A nanobody on the surface of a Solanum lipid-transfer protein

The surface considered here belongs to a non-specific lipid-transfer protein from Solanum. It consists of several helical stretches and the loops beside them, including an extended segment at the N-terminus, and it mixes nonpolar side chains with amides, hydroxyls and acids. The binder is a nanobody of 124 residues, whose framework supports three variable loops, CDR1, CDR2 and CDR3.

Target sequence: MSLCFVLANADVECTDVISNLFPCQGFLMNGDKSPSVACCSGAQTIAKQFQDSEKPDRESICLCLKNAAINLPIDLKKAAMLPLLCNFTTTIRIDPNVDCTK

Starting nanobody sequence: EVQLVESGGGLVQPGGSLRLSCAASGFTFGPLIVIGWVRRAPGKGEELVARVLVFDGATSYADSVKGRFTISADISKNTAYLQMNSLRVEDTAVYYCARVLRPLGSRSYLFDYWGQGTLVTVSS

Folding the sequences together gives this model.
Amino acid sequence: MSLCFVLANADVECTDVISNLFPCQGFLMNGDKSPSVACCSGAQTIAKQFQDSEKPDRESICLCLKNAAINLPIDLKKAAMLPLLCNFTTTIRIDPNVDCTK
Amino acid sequence: EVQLVESGGGLVQPGGSLRLSCAASGFTFGPLIVIGWVRRAPGKGEELVARVLVFDGATSYADSVKGRFTISADISKNTAYLQMNSLRVEDTAVYYCARVLRPLGSRSYLFDYWGQGTLVTVSS
Repeated sequence: MSLCFVLANADVECTDVISNLFPCQGFLMNGDKSPSVACCSGAQTIAKQFQDSEKPDRESICLCLKNAAINLPIDLKKAAMLPLLCNFTTTIRIDPNVDCTK
Repeated sequence: EVQLVESGGGLVQPGGSLRLSCAASGFTFGPLIVIGWVRRAPGKGEELVARVLVFDGATSYADSVKGRFTISADISKNTAYLQMNSLRVEDTAVYYCARVLRPLGSRSYLFDYWGQGTLVTVSS
């Protein structure tokens, strides 16, 4: 495993938002019973980015997560449990029916 | 064993094109995977030039390559590609394919697997 620090642009990109959920794949999609530490760290990062962002970027983050929920077999009950299981609070949801304009 | 193997580098004249490939083995492209291309030019640091989110094909590019490079992924072949057009001398670098583990906050990234690199030389 090679770890490397690489600079990129600062705009909100779905590639960045969704890569935070990669460690959560087992929990959200493949039957794992609980989120790993890496999964919780990624979920917390998304929640913090959302909280710290202005409305256009919050809407972009929401749309990234909505698109994933529409196109992937995500366990929506487990997704809703992430804030509780990982000890953070948030207003964003991984939900194919969410209204990202609000 | 997880491997990423780059191919397609070589010598090309300015204005030319090359297509790099990144074949994965030891894991399959899952839907939450992001594959990136990082380049390292002589005397310069590493630059993440392109990323692709596998499940929907969403991409992101460095400003230095926008409009000239196109990243894509083919799940059925477990392979990512970088189409490089309108090549310039400053594109000369070793190009690495890498799997993004996660962003590290503002403008930094952590990768867990890297290829060995493929050399692209743009020279007249």

All structures and binding outcomes here are computed predictions, not measurements. Residues are numbered sequentially along each chain, not by an antibody scheme. Each variant is made from, and compared with, the best design so far, called the template. The first template is the starting nanobody, which cannot be placed reliably on the target, so its contacts are unknown.

The first variant changes F to L at position 55 in CDR2, replacing an aromatic ring with a smaller, branched side chain. Put simply, the change is predicted to make the nanobody stick less tightly. The variant has no reliable placement either, so no contact explains the loss.

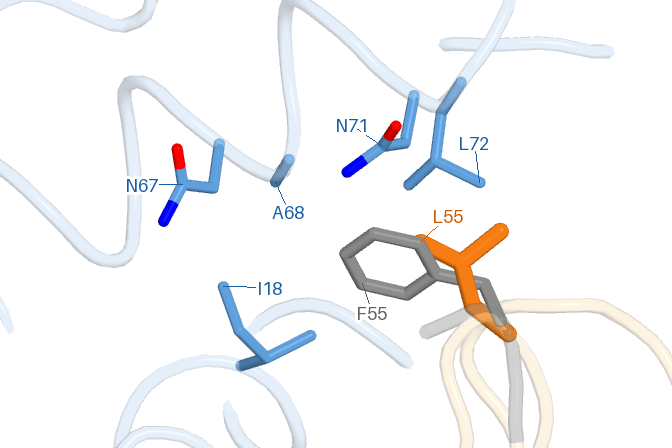
F to L at position 55, with the old side chain in gray, the new one in orange, and target residues I18, N67, A68, N71 and L72 in blue. Dashes in these pictures mark polar contacts in a single prediction; the discussion ignores those that don't recur across predictions.

Also in CDR2, A to N at position 58 replaces a methyl group with a polar amide. Modelled with the target, this variant appears to be a weaker binder. Its position remains uncertain, and so does the cause.

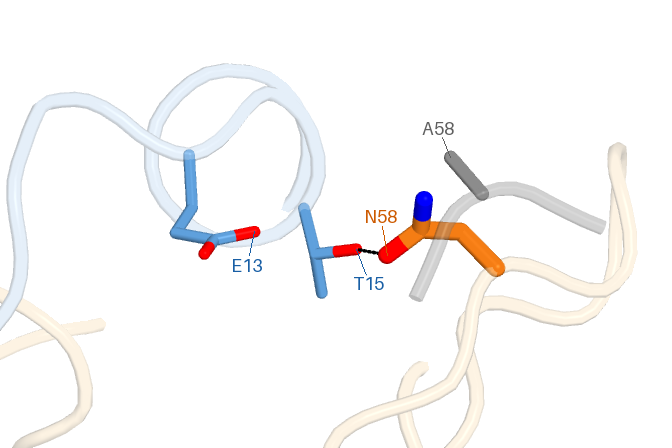
A to N at position 58, with target residues E13 and T15.

In CDR3, R to I at position 107 trades a long, positive side chain for a nonpolar one. Against the template, the computed outcome is about flat, and the change is not kept. I107 only grazes the target from F5 to A8, perhaps too lightly to gain anything from its hydrophobicity.

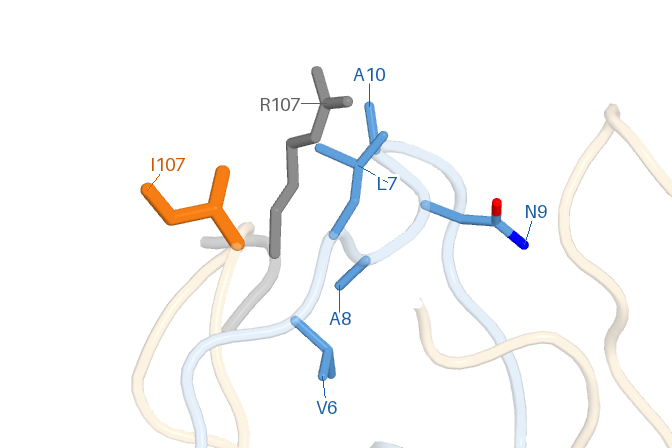
R to I at position 107, with the target segment from V6 to A10.

Changing F to M at position 55 substitutes a flexible, sulfur-containing chain for the CDR2 ring. Under this change, predicted binding is worse. No dependable contacts emerge, but the losses with both leucine and methionine suggest that nonpolar character alone does not replace the ring.

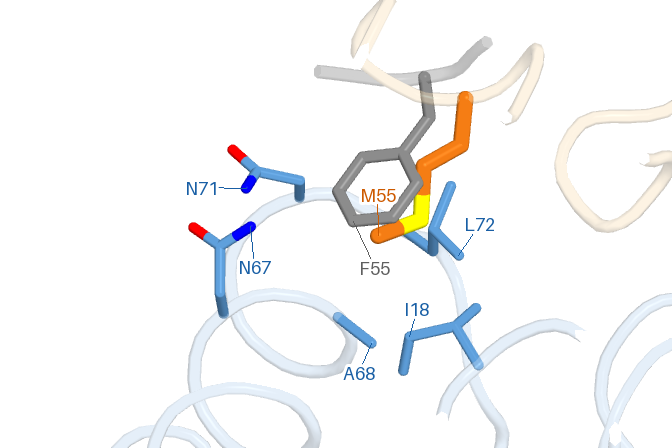
F to M at position 55, with target residues I18, N67, A68, N71 and L72.

In CDR1, I to D at position 33 puts a negative charge in place of a hydrocarbon. Expected binding is roughly on par with that of the template, which stays. D33 brushes the target's F22, a ring with little to offer a carboxylate.

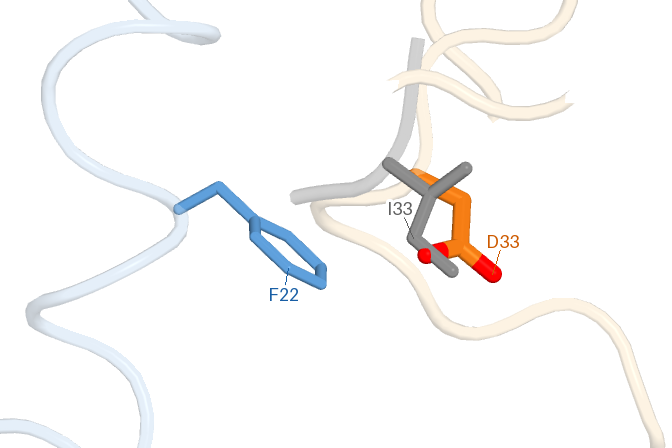
I to D at position 33, with target residue F22.

Changing R to Y at position 51 exchanges a positive charge in CDR2 for a neutral aromatic group. The sequence containing it is predicted to bind more loosely. The charge or reach of arginine may matter, although the variant gives no trustworthy structure in which to check this.

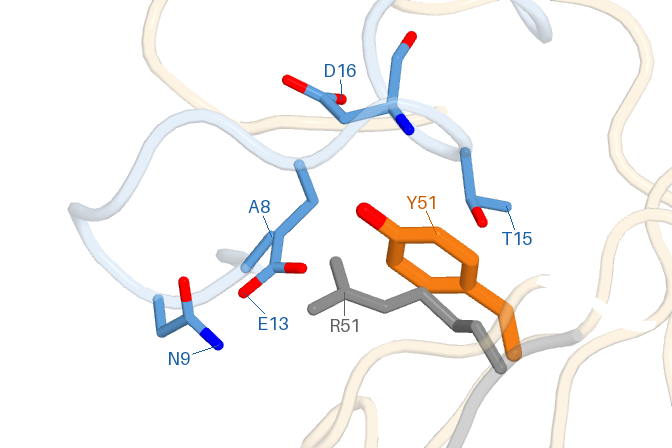
R to Y at position 51, with target residues including E13, T15 and D16.

Further along CDR2, V to L at position 54 lengthens a nonpolar side chain by one carbon. In short, the nanobody is expected to stick much as before, and valine stays. The complex is still too uncertain to assign this residue a role.

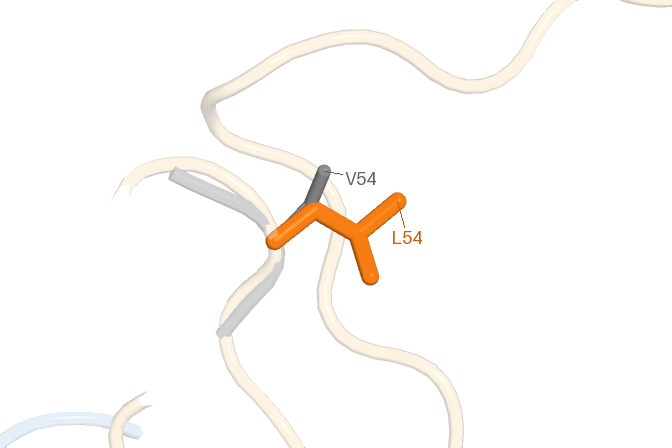
V to L at position 54, with no target residue near enough to be drawn.

The next variant combines R to K at position 51 and F to L at position 55, in CDR2, with R to F at position 107, in CDR3. In the model it seems a weaker binder, again without a settled placement. Leucine at 55 is unfavorable alone and may contribute, but the effects of the three changes cannot be separated.

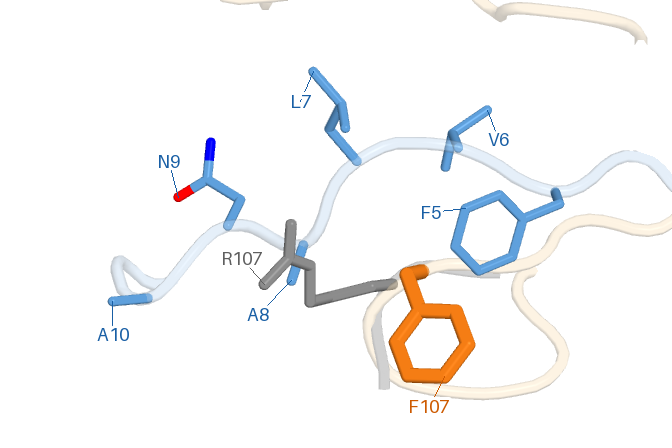
R to F at position 107, with the target segment from F5 to A10.

Changing I to L at position 33 preserves the size of this CDR1 side chain while moving its branch away from the backbone. The computed outcome is positive for binding, and the variant becomes the template. The nanobody now has a defined placement, with L33 resting against the target's F22. Since isoleucine is similarly hydrophobic and aspartate brings no gain, the benefit plausibly comes from how leucine's shape fits the ring or the loop.

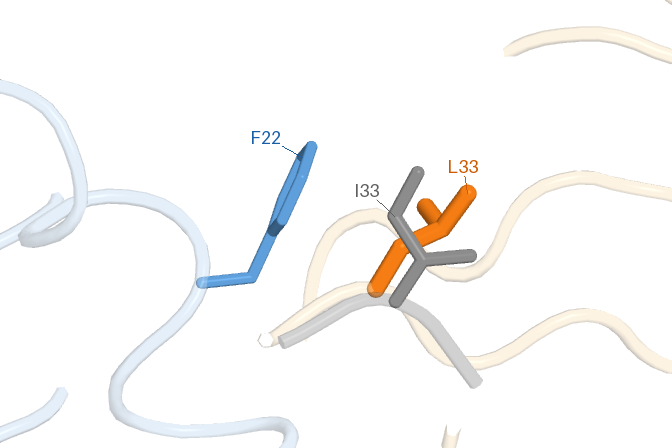
I to L at position 33, with target residue F22.

In this template, D56 of CDR2 forms a hydrogen bond with the target's N67. Under D to N at position 56, modelled binding is worse, and the placement becomes uncertain again. Asparagine can also form hydrogen bonds, so the charged carboxylate may be the better acceptor for the target's amide.

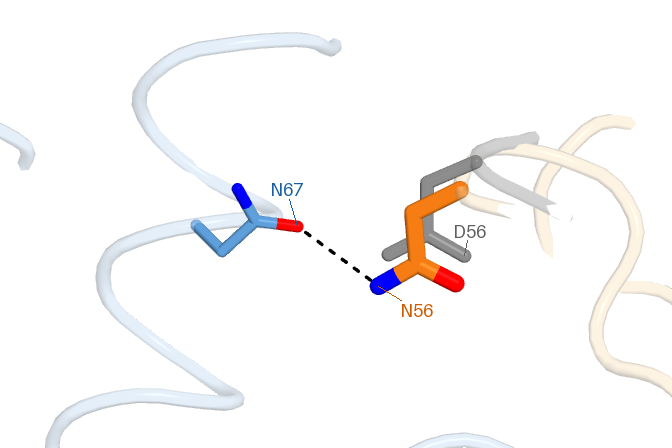
D to N at position 56, with target residue N67.

Changing L to Q at position 32 alters a CDR1 residue that lies against the target's I18, L21, Q25 and L72, with its backbone hydrogen-bonded to Q25. Predicted binding is far worse than that of the template, and no reliable complex remains. A polar amide is probably a poor occupant of this largely hydrophobic patch, where it would give up water without finding good partners.

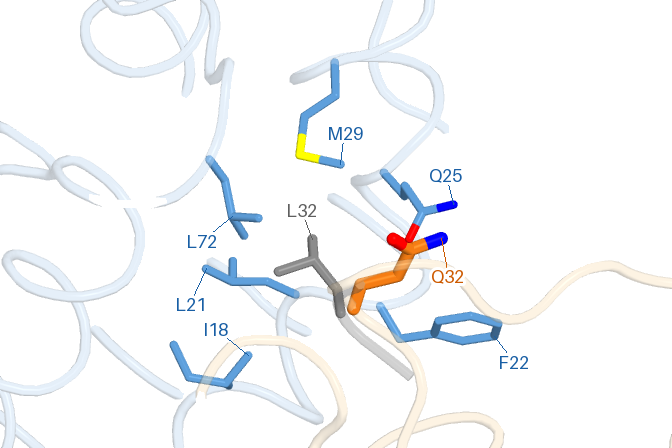
L to Q at position 32, laid onto the template's pose, with target residues I18, L21, F22, Q25, M29 and L72.

In CDR3, S to A at position 108 removes the hydroxyl from a residue that skims the target's F5, V6 and L7. This sequence is predicted to bind about as tightly as the template and is not carried forward. A108 contacts the target's C4 and makes a backbone-to-backbone hydrogen bond with F5, but these contacts bring no evident benefit.

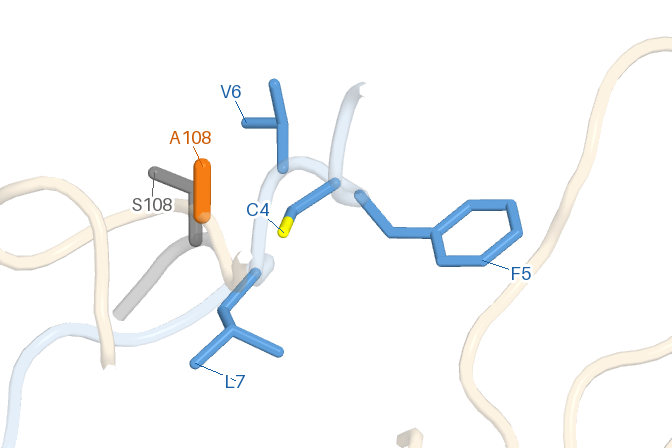
S to A at position 108, with the target segment from C4 to L7.

Changing D to E at position 112 extends an acidic CDR3 side chain that only just reaches the target's M1 and S2. Put simply, the nanobody is predicted to stick far more tightly, and this variant becomes the template. E112 now lies against M1. Elsewhere, the nanobody's E46 meets the target's C4, its R99 hydrogen-bonds to the backbone of the target's S19, and its L101 settles against S19. Meanwhile, nanobody residues L53, P103 and Y109 lose their packing with target residues T15, N20 and D16, respectively. The charge is unchanged, so the extra reach may act by letting the wider interface reseat.

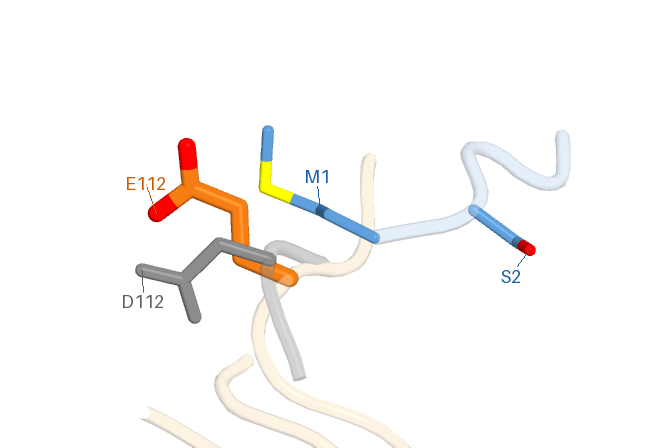
D to E at position 112, with target residues M1 and S2.

In CDR1, P to R at position 31 replaces a rigid ring that sits on the target's M29 and L72. The modelled variant appears to bind more weakly. R31 retains L72 and forms a backbone hydrogen bond to the target's Q25, but the M29 contact disappears, as does one between the nanobody's W114 and the target's C4. Proline probably helps both by covering nonpolar surface and by restraining the loop.

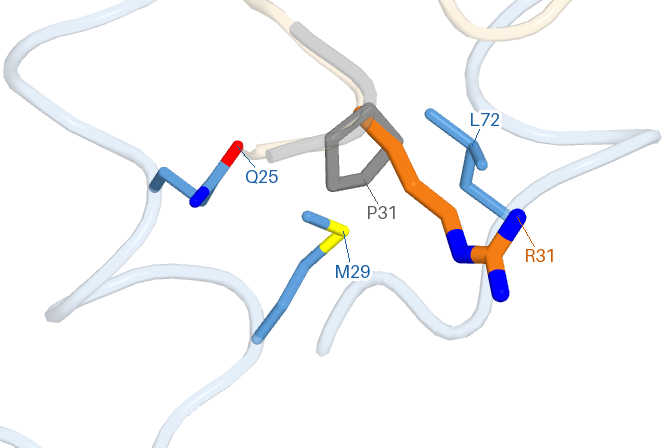
P to R at position 31, with target residues Q25, M29 and L72.

Changing L to K at position 101 adds a charge where CDR3 presses on the target's S19 and N20. Relative to the template, the computed outcome is strongly negative. K101 hardly reaches S19, and the nanobody's L104 leaves target residues D16, V17 and I46 while gaining T45 and K48. Leucine at 101 thus seems to help seat the neighboring part of the loop, even though its own partners are polar.

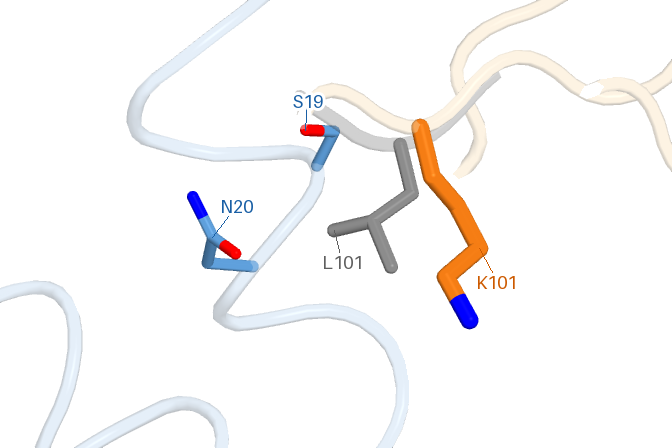
L to K at position 101, with target residues S19 and N20.

Another variant joins F to L at position 29 and L to F at position 32, in CDR1, with R to K at position 107, in CDR3. In the template, F29 has no consistent target contact, L32 touches the target's I18, L21, F22, Q25 and M29, and R107 pairs through its backbone with that of the target's A8. Under these changes, predicted binding is far worse. L29 still lacks a steady partner, K107 keeps the backbone bond, and F32 adds the target's L28 and L72 to the earlier contacts. Although a few contacts form elsewhere, the nanobody's R51 loses its packing with the target's T15, and its R102 loses a backbone hydrogen bond to the target's S19. The larger ring may displace other parts of the interface, but no single change can be blamed.

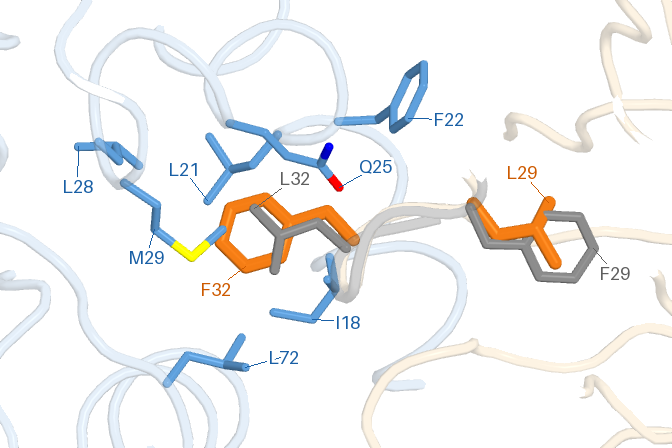
L to F at position 32 and F to L at position 29, with target residues including I18, L21, F22, Q25, L28 and M29.

The next combination is G to Q at position 30, F to Y at position 55 and S to R at position 108, one in each CDR. Beforehand, G30 grazes the target's Q25, F55 covers its A68, N71 and L72, and S108 rests on its F5. Predicted binding is better than that of the template, and all three changes are carried forward. Q30 lies along Q25 and hydrogen-bonds to the target's N30. Y55 preserves the ring contacts while adding hydrogen bonds to the target's N67 and the backbone of A68, and R108 stays on F5. Adding polar bonds without sacrificing packing is a plausible reason for the gain, though each change's share is unknown.

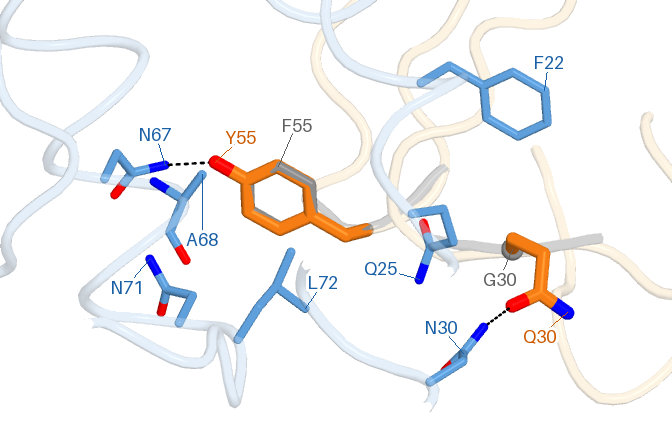
F to Y at position 55 and G to Q at position 30, with target residues including Q25, N30, N67, A68, N71 and L72.

Changing L to R at position 32 places a long, charged side chain where leucine contacts the target's I18, L21, F22, Q25 and M29. The resulting sequence is predicted to bind far more loosely and can no longer be placed with confidence. As with glutamine, the likely cost is burying a polar group against mostly nonpolar surface.

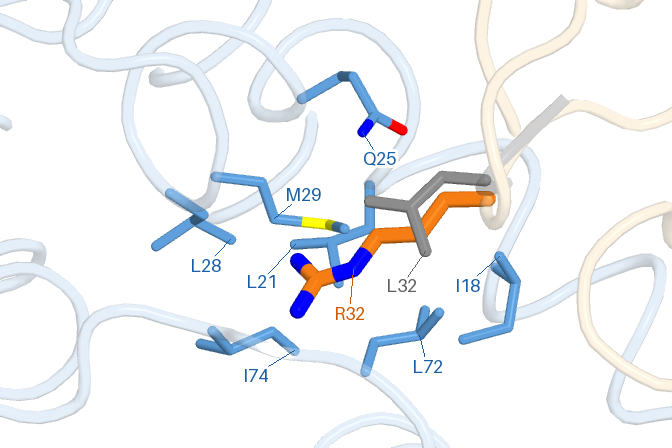
L to R at position 32, laid onto the template's pose, with target residues including I18, L21, Q25, M29 and L72.

The best design overall carries five changes: G to Q at position 30, I to L at 33, F to Y at 55, S to R at 108 and D to E at 112. Its interface is modelled with confidence, and its predicted binding is far better than that of the starting nanobody.

Final nanobody sequence: EVQLVESGGGLVQPGGSLRLSCAASGFTFQPLLVIGWVRRAPGKGEELVARVLVYDGATSYADSVKGRFTISADISKNTAYLQMNSLRVEDTAVYYCARVLRPLGSRRYLFEYWGQGTLVTVSS

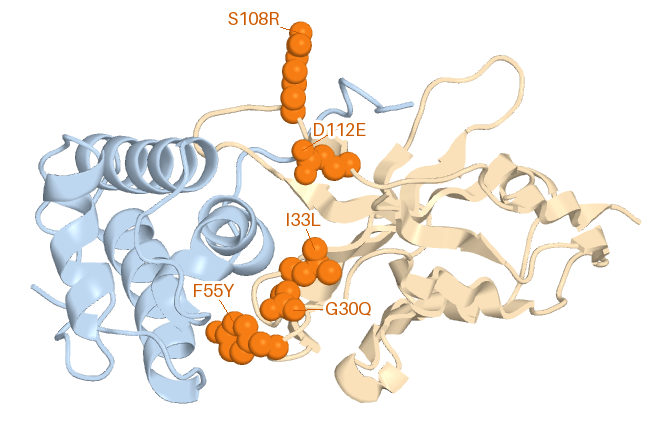
The whole final complex, with the target in pale blue, the nanobody in pale orange and the side chains that differ from the start as orange spheres.

The predictions favor a binder that covers the target's hydrophobic patch with closely fitting nonpolar residues in CDR1: proline at 31 against M29 and L72, leucine at 32 among I18, L21, F22 and M29, and leucine at 33 on F22. Around this patch they favor hydrogen-bonding groups, with aspartate at 56 and tyrosine at 55 addressing the target's N67, and glutamine at 30 its N30, although the last two are tested only in combination. Arginine at 51 supplies salt bridges to the target's acidic E13 and D16.

In CDR3, the favored arrangement has leucine at 101 on the target's S19 and N20, and the longer acid, glutamate, at 112. Its large predicted benefit may be indirect, since its contact with the target's M1 does not persist in the final model. That model also has R102 paired with the target's D16, L104 against its V17 and I46, and the backbones of R107 and Y109 bonded to its N-terminal segment.

The predictions argue against glutamine or arginine at 32, a positive charge at 31 or 101, tyrosine at 51, loss of the ring at 55 and a neutral amide at 56. Extra bulk at 32 is also suspect, though never tested alone. On this surface, additional contacts do not guarantee better predicted binding, while small adjustments of side-chain shape and length can matter greatly.